User: How does a small protein grip a site made largely of methionines and other greasy side chains, with polar groups scattered among them? The target is a DUF3617 domain-containing protein from Croceicoccus, possibly just one domain of it.

Target sequence: MTIRFASLALCSAMALTLPACSEDAPTENPTVEEAASEAEKLDRPDPGEYRQTITINSLEMPGAPEEIVAQVRNAIEQNATRTYCLTPEQASEGFADQFRRVTENDDCTWNRFGVDDGNLDALLTCGGGQGGEVTIAMEGSVSSTGSRIDMTMSQENAAMDMDMAMTMESERLGDCPA

Starting binder, 69 residues: PRSDIEIMLGLKDLFILVMEALFNSKLSPEKYKEFIKKLIEIINFIFNNDDQEELEELLKEFREEFVDQ

Backbone model:
């Protein structure tokens, strides 16, 4: 029975005709530069006064000293709501350089990075050394006047785990004061 | 001022070092106090200062003091 091999060849040929034009889905395993280029699809924020709000949805560090967990939570919560002025110069920078810098301190690779109609969907894995592999997911929306981004981070080693979930929101309030 | 993305990435960098330092578990009681003090300082810096080069220097010093022996 030799006919069965011909059916598999047809499936392979159809796969060769589909490259490239469907880039709407998040790119699987993009390079740092491909992720940064995808990030250029995010709208640049308008200059102005912004309110930034941070919510810790969860912070768990089983195996870590409880004082560390408490101090980290408290320090983040003390910065939970802030206002700042975004200058025209800062607004014009966009987000690509921020994502390009992701590998400068760590051994990180993008598992997924996509921007579709202002919606960010990104997954990063970093080596973490003796601290263990870390996984970071970012999901949310970015517009010229605001953003809402959910981050989850998890890390695990032989001694302890860390799992954090937080939401960061930014909202343009108007022009910067004076 | 840091964007939401910049803050998230800064916290990622810091927590990688924190977990690595705690894994080593060689902190004397005095070093432990310095560890917590510097940790809080860097968290506050991430939220309140946008000087990326200085953040990278703070993280490098934190690694040298608490992770690398």
């Amino acid at each position: 029975m030799t006919i069965r091999f011909a059916s598999l060849a047809l499936c392979s040929a159809m796969a060769l005709t589909l490259p490239a034009c469907s880039e709407d889905a998040p790119t699987e395993n993009p390079t740092v530069e491909e992720a940064a280029s995808e990030a250029e699809k995010l709208d640049r924020p308008d200059p102005g006064e912004y309110r930034q709000t941070i919510t810790i949805n969860s912070l768990e560090m089983p195996g870590a000293p409880e004082e560390i967990v408490a101090q980290v939570r408290n320090a983040i919560e003390q910065n939970a709501t802030r206002t700042y002025c975004l200058t025209p110069e800062q607004a014009s920078e966009g987000f690509a350089d921020q994502f390009r810098r992701v590998t400068e301190n760590d051994d990180c690779t993008w598992n997924r990075f996509g921007v579709d109609d202002g919606n960010l969907d990104a997954l990063l894995t970093c080596g973490g050394g003796q601290g263990g592999e870390v996984t970071i997911a970012m999901e949310g929306s970015v517009s010229s006047t605001g953003s809402r981004i959910d981050m989850t981070m998890s890390q695990e080693n032989a001694a302890m785990d860390m799992d954090m979930a937080m939401t960061m929101e930014s909202e343009r309030l108007g022009d910067c004061p004076a | 001022p840091r964007s939401d993305i910049e803050i998230m990435l800064g916290l990622k960098d810091l927590f990688i070092l924190v977990m690595e330092a705690l894994f080593n578990s060689k902190l004397s009681p005095e070093k432990y106090k310095e560890f917590i003090k510097k940790l809080i300082e860097i968290i506050n810096f991430i939220f309140n200062n946008d000087d990326q080069e200085e953040l990278e220097e703070l993280l490098k010093e934190f690694r040298e003091e608490f992770v690398d022996q």

Advisor: It has to fit the nonpolar surface without burying polar groups that lack partners. This minibinder lays its first helix across the target's strands and its second against a target helix. All structures and binding outcomes here are computed, and none has been measured. Each design is compared with the reference, the best so far.

User: Binder Ile5, in the first helix, touches target Phe95, Phe99 and Ile149. How does Ile5→Leu alter the interaction?

Advisor: The predicted interaction is enhanced, and this becomes the reference. Leu5 keeps target Phe99 and trades the others for Val102, Trp110, Met138 and Met151, although binder Asp4 loses hydrogen bonds to target Ser147 and Ser170. Leucine branches farther from the backbone, which probably suits this hydrophobic pocket.

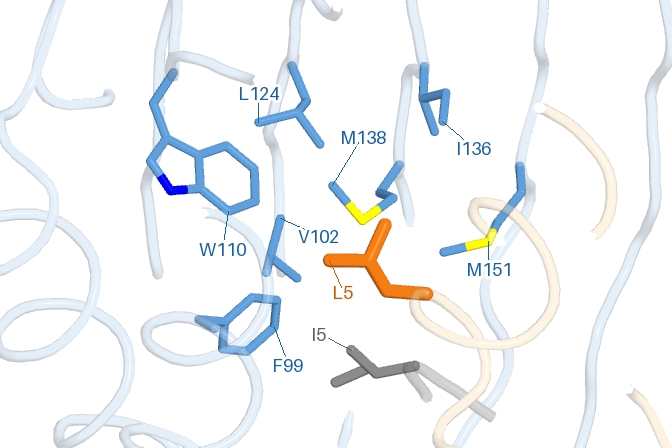
Ile5→Leu near target Phe99, Val102 and Trp110, with the old side chain gray, the new one orange and target residues blue. Each close-up shows one of several predicted models, with close polar atoms joined by dashes; a bond that most other predictions lack is treated as absent in the text.

User: Binder Tyr32, in the second helix, rests on target Ile68. Is Tyr32→Ile a good or bad idea?

Advisor: Neither, really. Predicted binding holds steady, and the reference stays. Ile32 makes no lasting contact with the target, suggesting that the ring contributes little.

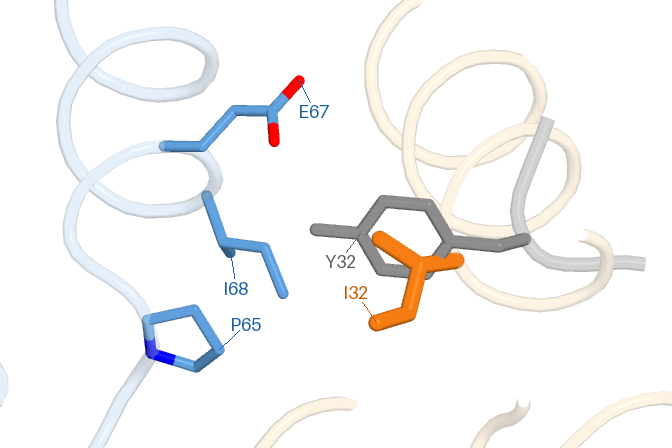
Tyr32→Ile beside target Pro65, Glu67 and Ile68.

User: Late in the first helix, binder Met19 touches target Met61 and Met160, and Phe23 touches Ala159. Do Met19→Leu and Phe23→Lys push affinity up or down?

Advisor: Up, by prediction, and both enter the reference. Leu19 keeps those methionines and adds target Met162, while Lys23 still meets Ala159. Leucine may fit more snugly between the loops, and lysine may suit a wet edge better than a ring does. Neither change can be credited alone.

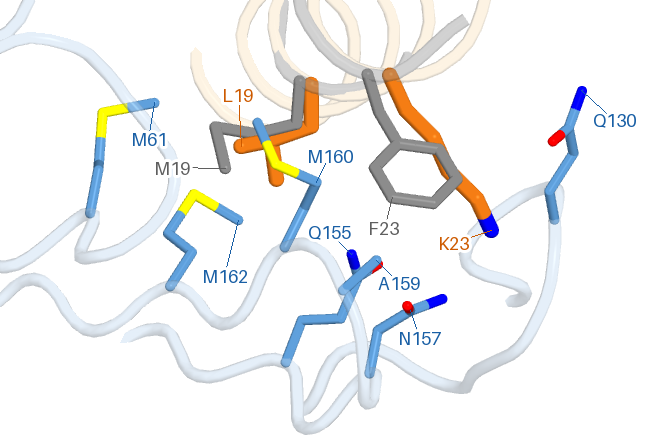
Met19→Leu and Phe23→Lys with target Met61, Ala159, Met160 and Met162.

User: Binder Met8 lies against target Met151, Thr152, Met153, Met164 and Met166. Does Met8→Gln hurt or help?

Advisor: Neither, in the prediction, so Met8 stays. The polar Gln8 retains only Met151. The contacts don't explain why losing that much packing costs so little.

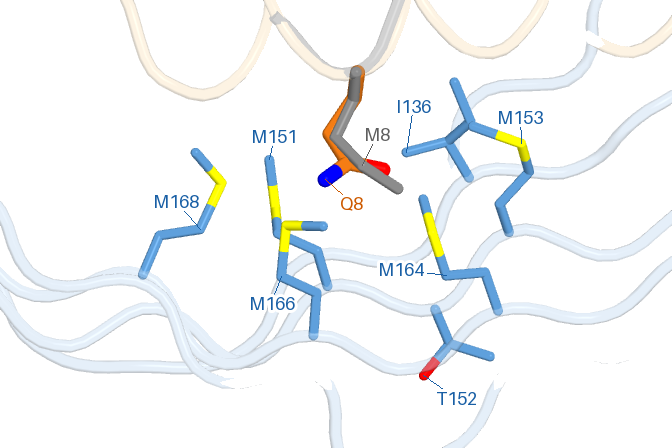
Met8→Gln among target Met151, Met153, Met164 and Met166.

User: Binder Lys12 touches target Cys126, Val134 and Met153, and Ile16 touches Gly128 and Val134. What do Lys12→Arg and Ile16→Val do to the interaction?

Advisor: They leave it essentially unaltered in the model, and neither is kept. Arg12 holds on to Val134 and Met153 and hydrogen-bonds to Gln155 and the Gly132 backbone, while Val16 meets Gly131 instead. The new bonds may merely offset lost packing and displaced water.

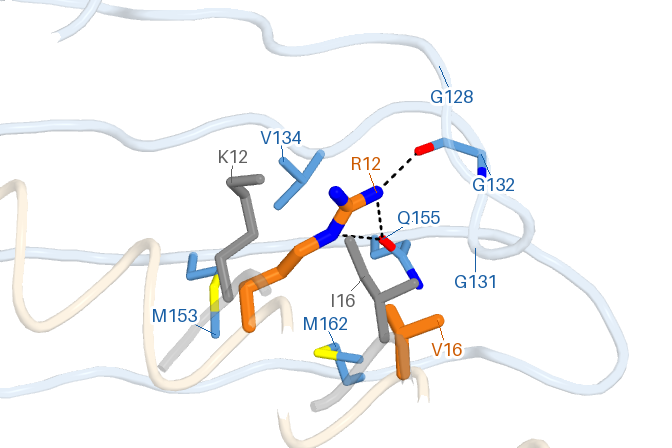
Lys12→Arg and Ile16→Val near target Gly131, Gly132, Val134 and Gln155.

User: Binder Asp4 hydrogen-bonds to target Gln52 and touches Met168, while Phe15 nestles among Val72, Met153, Met162 and Met164. Are Asp4→Ala and Phe15→Tyr a good idea?

Advisor: A bad idea, as predicted binding drops, so the reference stands. Ala4 touches Met151 and Met168 but cannot bond to Gln52. Tyr15 bonds to the Asp161 backbone and lies on Met61 and Met162, leaving its other partners. Its hydroxyl may draw the ring out of a greasy seat, though the lost Asp4 bond could matter too.

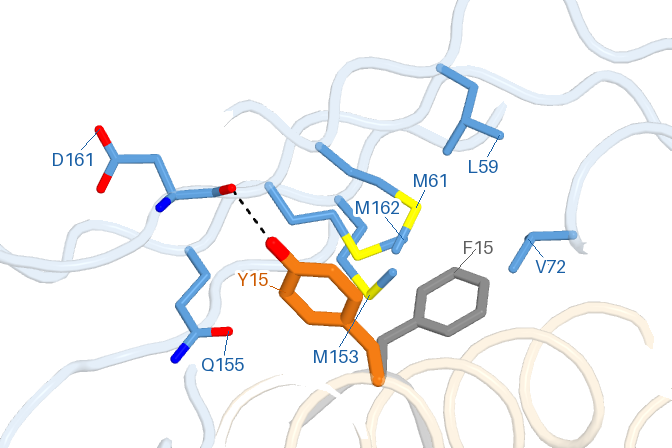
Phe15→Tyr with target Met61, Val72, Met153, Asp161 and Met162.

User: Back to binder Met8, on its methionine-rich patch of target strands. Does Met8→Tyr move affinity up or down?

Advisor: Neither direction, the prediction suggests, and Met8 remains. Tyr8 touches target Ile136, Met151, Met164, Met166 and Met168, and bonds to the backbones of Met153 and Met164. With glutamine also tolerated, these flexible methionines seem to accommodate varied partners without favoring one.

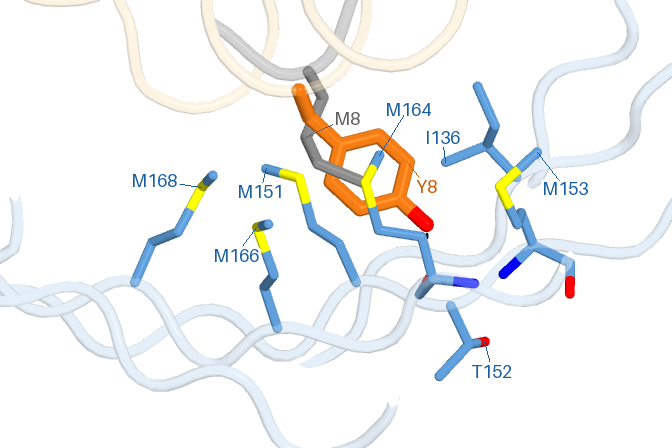
Met8→Tyr among target Ile136, Met151, Met153, Met164 and Met166.

User: In the second helix, binder Ile43 touches target Val72, Ala75 and Ile76. Phe47 touches Ile54, Ile76 and Asn79, with a backbone hydrogen bond to Arg82. Do Ile43→Leu and Phe47→Arg hurt or help?

Advisor: They hurt predicted binding badly and are dropped. Leu43 keeps only Ile76. Arg47 touches Ile76 and Ala80 and bonds to the Ala75 and Gln78 backbones, but leaves Ile54. Those bonds probably cannot repay the lost nonpolar fit, though the blame can't be divided between the changes.

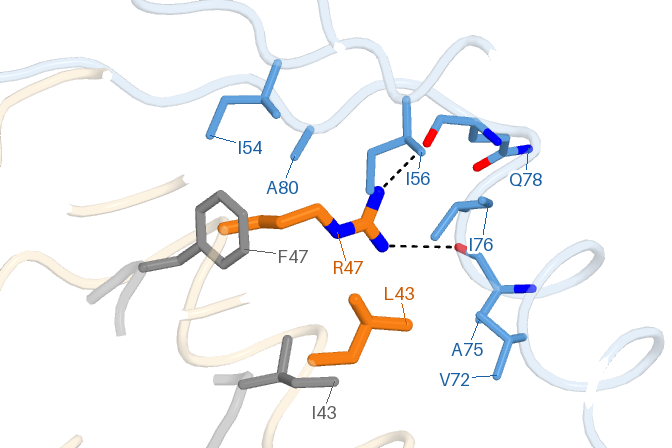
Ile43→Leu and Phe47→Arg with target Ile54, Val72, Ala75, Ile76 and Gln78.

User: How does Tyr32→Asn, replacing the binder ring on target Ile68, affect the interaction?

Advisor: The computed interaction is about the same, so Tyr32 stays. Asn32 only grazes target Glu67 and Ile68. Like isoleucine here, it suggests that this position is peripheral.

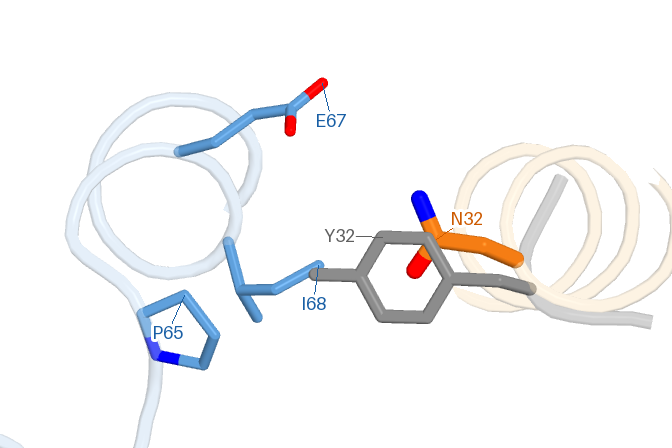
Tyr32→Asn beside target Glu67 and Ile68.

User: Binder Ile16 sits on target Gly128 and Val134. Good idea or bad to make Ile16→Thr?

Advisor: Neither; expected binding holds, as does the reference. Thr16 just brushes target Val134, Gln155 and Met162. Together with the valine design, this implies that full isoleucine bulk is unnecessary beside the glycine-rich loop.

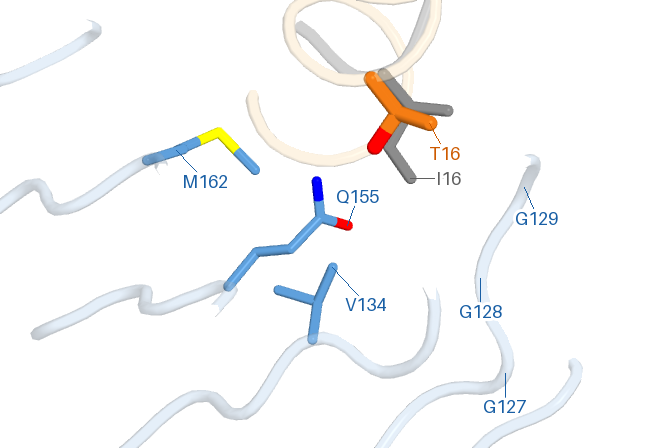
Ile16→Thr near target Gly128, Val134, Gln155 and Met162.

User: Binder Leu39 touches target Val72, and Ile43 covers Val72, Ala75 and Ile76. Do Leu39→Phe and Ile43→Met send affinity up or down?

Advisor: Down, in the prediction, so neither is kept. Phe39 spreads over Ile68, Gln71 and Val72, and Met43 keeps the old partners, but binder Phe35 loses target Ile68 and binder Ile16 loses Gly128. The added bulk or length may disturb how the helices sit, and either change could be responsible.

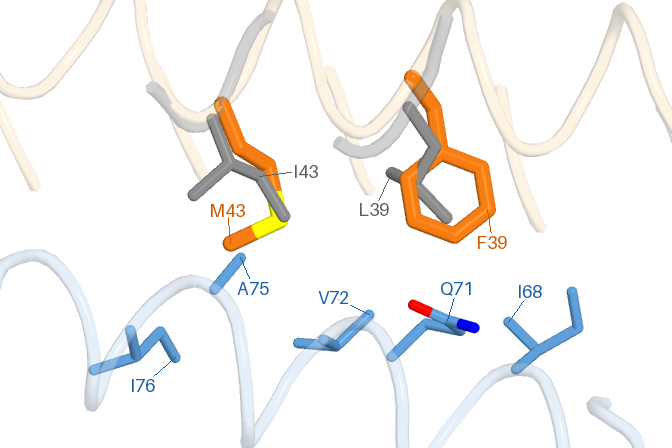
Leu39→Phe and Ile43→Met against target Ile68, Gln71, Val72, Ala75 and Ile76.

User: Binder Leu5 contacts target Phe99, Val102, Trp110 and Met138, and Lys12 contacts Cys126, Val134 and Met153. Do Leu5→Ile and Lys12→Ile hurt or help?

Advisor: They hurt predicted binding greatly, and the reference stays. The binder shifts, with Ile5 back on Phe95, Phe99 and Ile149, and Ile12 on Ile136, Met151 and Met153. Binder Met8 loses target Met153 and Met164. The earlier comparison of isoleucine with leucine implicates position 5, but shortening Lys12 and removing its charge may add to the loss.

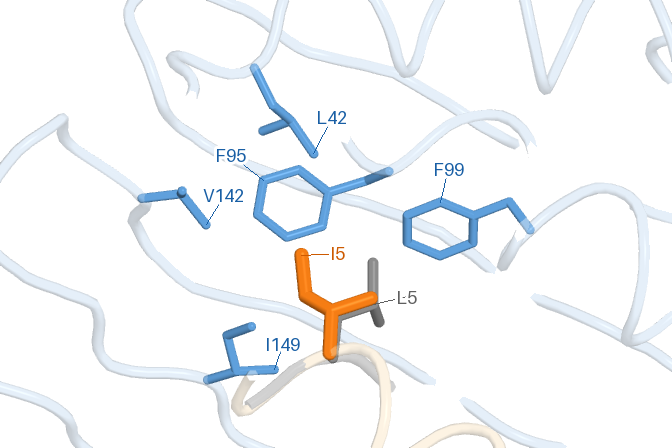
Leu5→Ile, with the old binder laid onto the new pose, near target Phe95, Phe99 and Ile149.

User: Binder Ile36 touches Ile68 and Gln71 on the target helix. How does Ile36→Val alter the interaction?

Advisor: It makes no real predicted difference, and Ile36 remains. Val36 keeps Gln71 but loses Ile68, which suggests that this contact is dispensable.

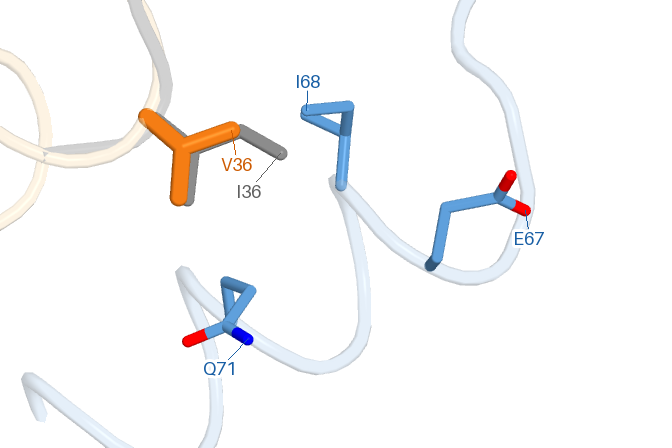
Ile36→Val beside target Ile68 and Gln71.

User: Binder Leu5 sits in the pocket by target Phe99 and Trp110, and Leu22 touches Ala64 and Pro65. Are Leu5→Met and Leu22→Phe a good or bad idea?

Advisor: Neither, as modelled binding stays level, so both leucines remain. Met5 leaves Phe99, keeps Val102, Trp110 and Met138, and adds Leu124 and Ile136. Phe22 meets Pro65 and Ile68. Methionine, like leucine, has no branch next to the backbone and may serve similarly, though the paired changes could mask each other.

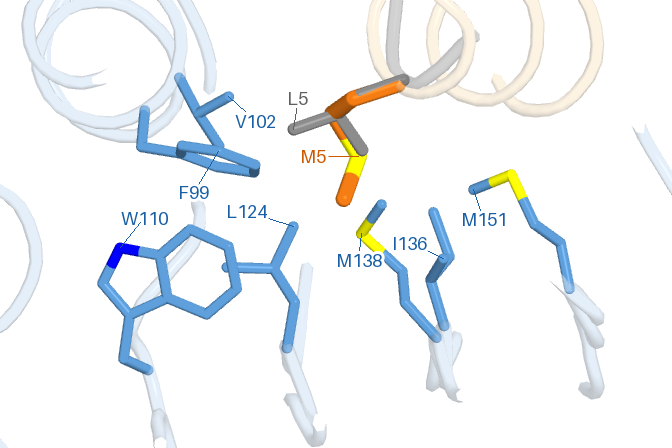
Leu5→Met among target Val102, Trp110, Leu124, Ile136 and Met138.

User: Binder Leu9 touches target Val102. Does Leu9→Tyr push affinity up or down?

Advisor: Neither way, by prediction, and Leu9 stays. Tyr9 meets target Cys108 instead, and binder Asp13 no longer lies near the like-charged target Asp106. This looks like an even exchange.

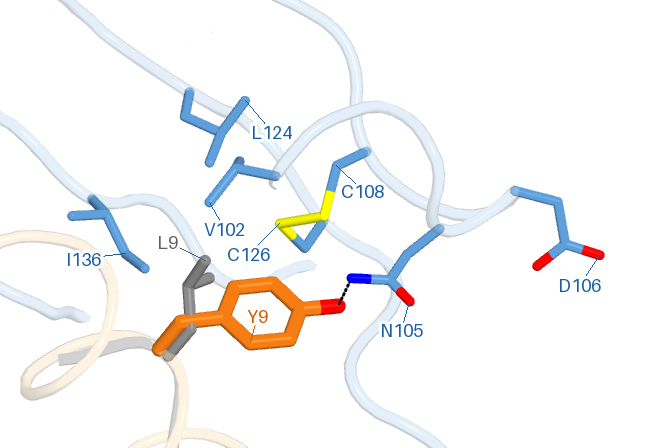
Leu9→Tyr near target Val102, Asp106 and Cys108.

User: Which design comes out best overall?

Advisor: The one carrying Ile5→Leu, Met19→Leu and Phe23→Lys. It is predicted to bind far better than the start, with a confidently modelled interface.

Final sequence: PRSDLEIMLGLKDLFILVLEALKNSKLSPEKYKEFIKKLIEIINFIFNNDDQEELEELLKEFREEFVDQ

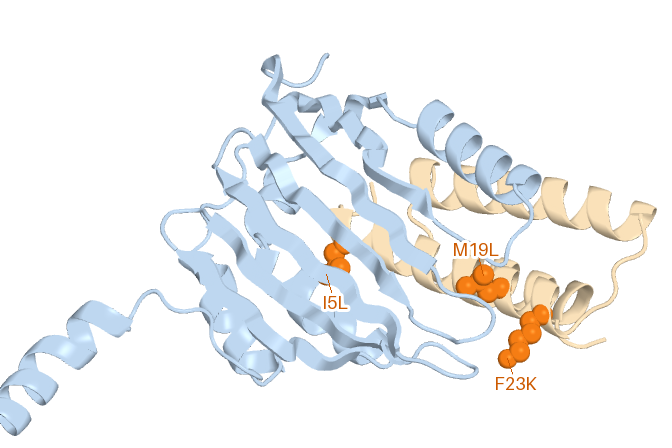
The whole final complex, with the target pale blue, the binder pale orange and side chains that differ from the start as orange spheres.

User: What does this target want from a binder?

Advisor: The predictions favor well-fitted hydrophobic side chains on both helices. The clearest case is binder position 5, where leucine, or perhaps methionine, reaches target Val102, Trp110 and Met138, and isoleucine fares worse.

The other preferences rest on paired changes. In the first helix they are Asp4 bonding to target Gln52, a long, positively charged residue at 12, Phe15 among the methionines, and Leu19 with Lys23 by the loops. In the second they are Leu39, Ile43 and Phe47 against target Val72, Ile76 and Ile54. Binder positions 8, 9, 16, 32 and 36 tolerate the alternatives tried.

The predictions argue against trading nonpolar fit around binder positions 15 and 47 for hydrogen bonds, and against enlarging the 39 and 43 pair. Extra contacts alone do not bring stronger predicted binding.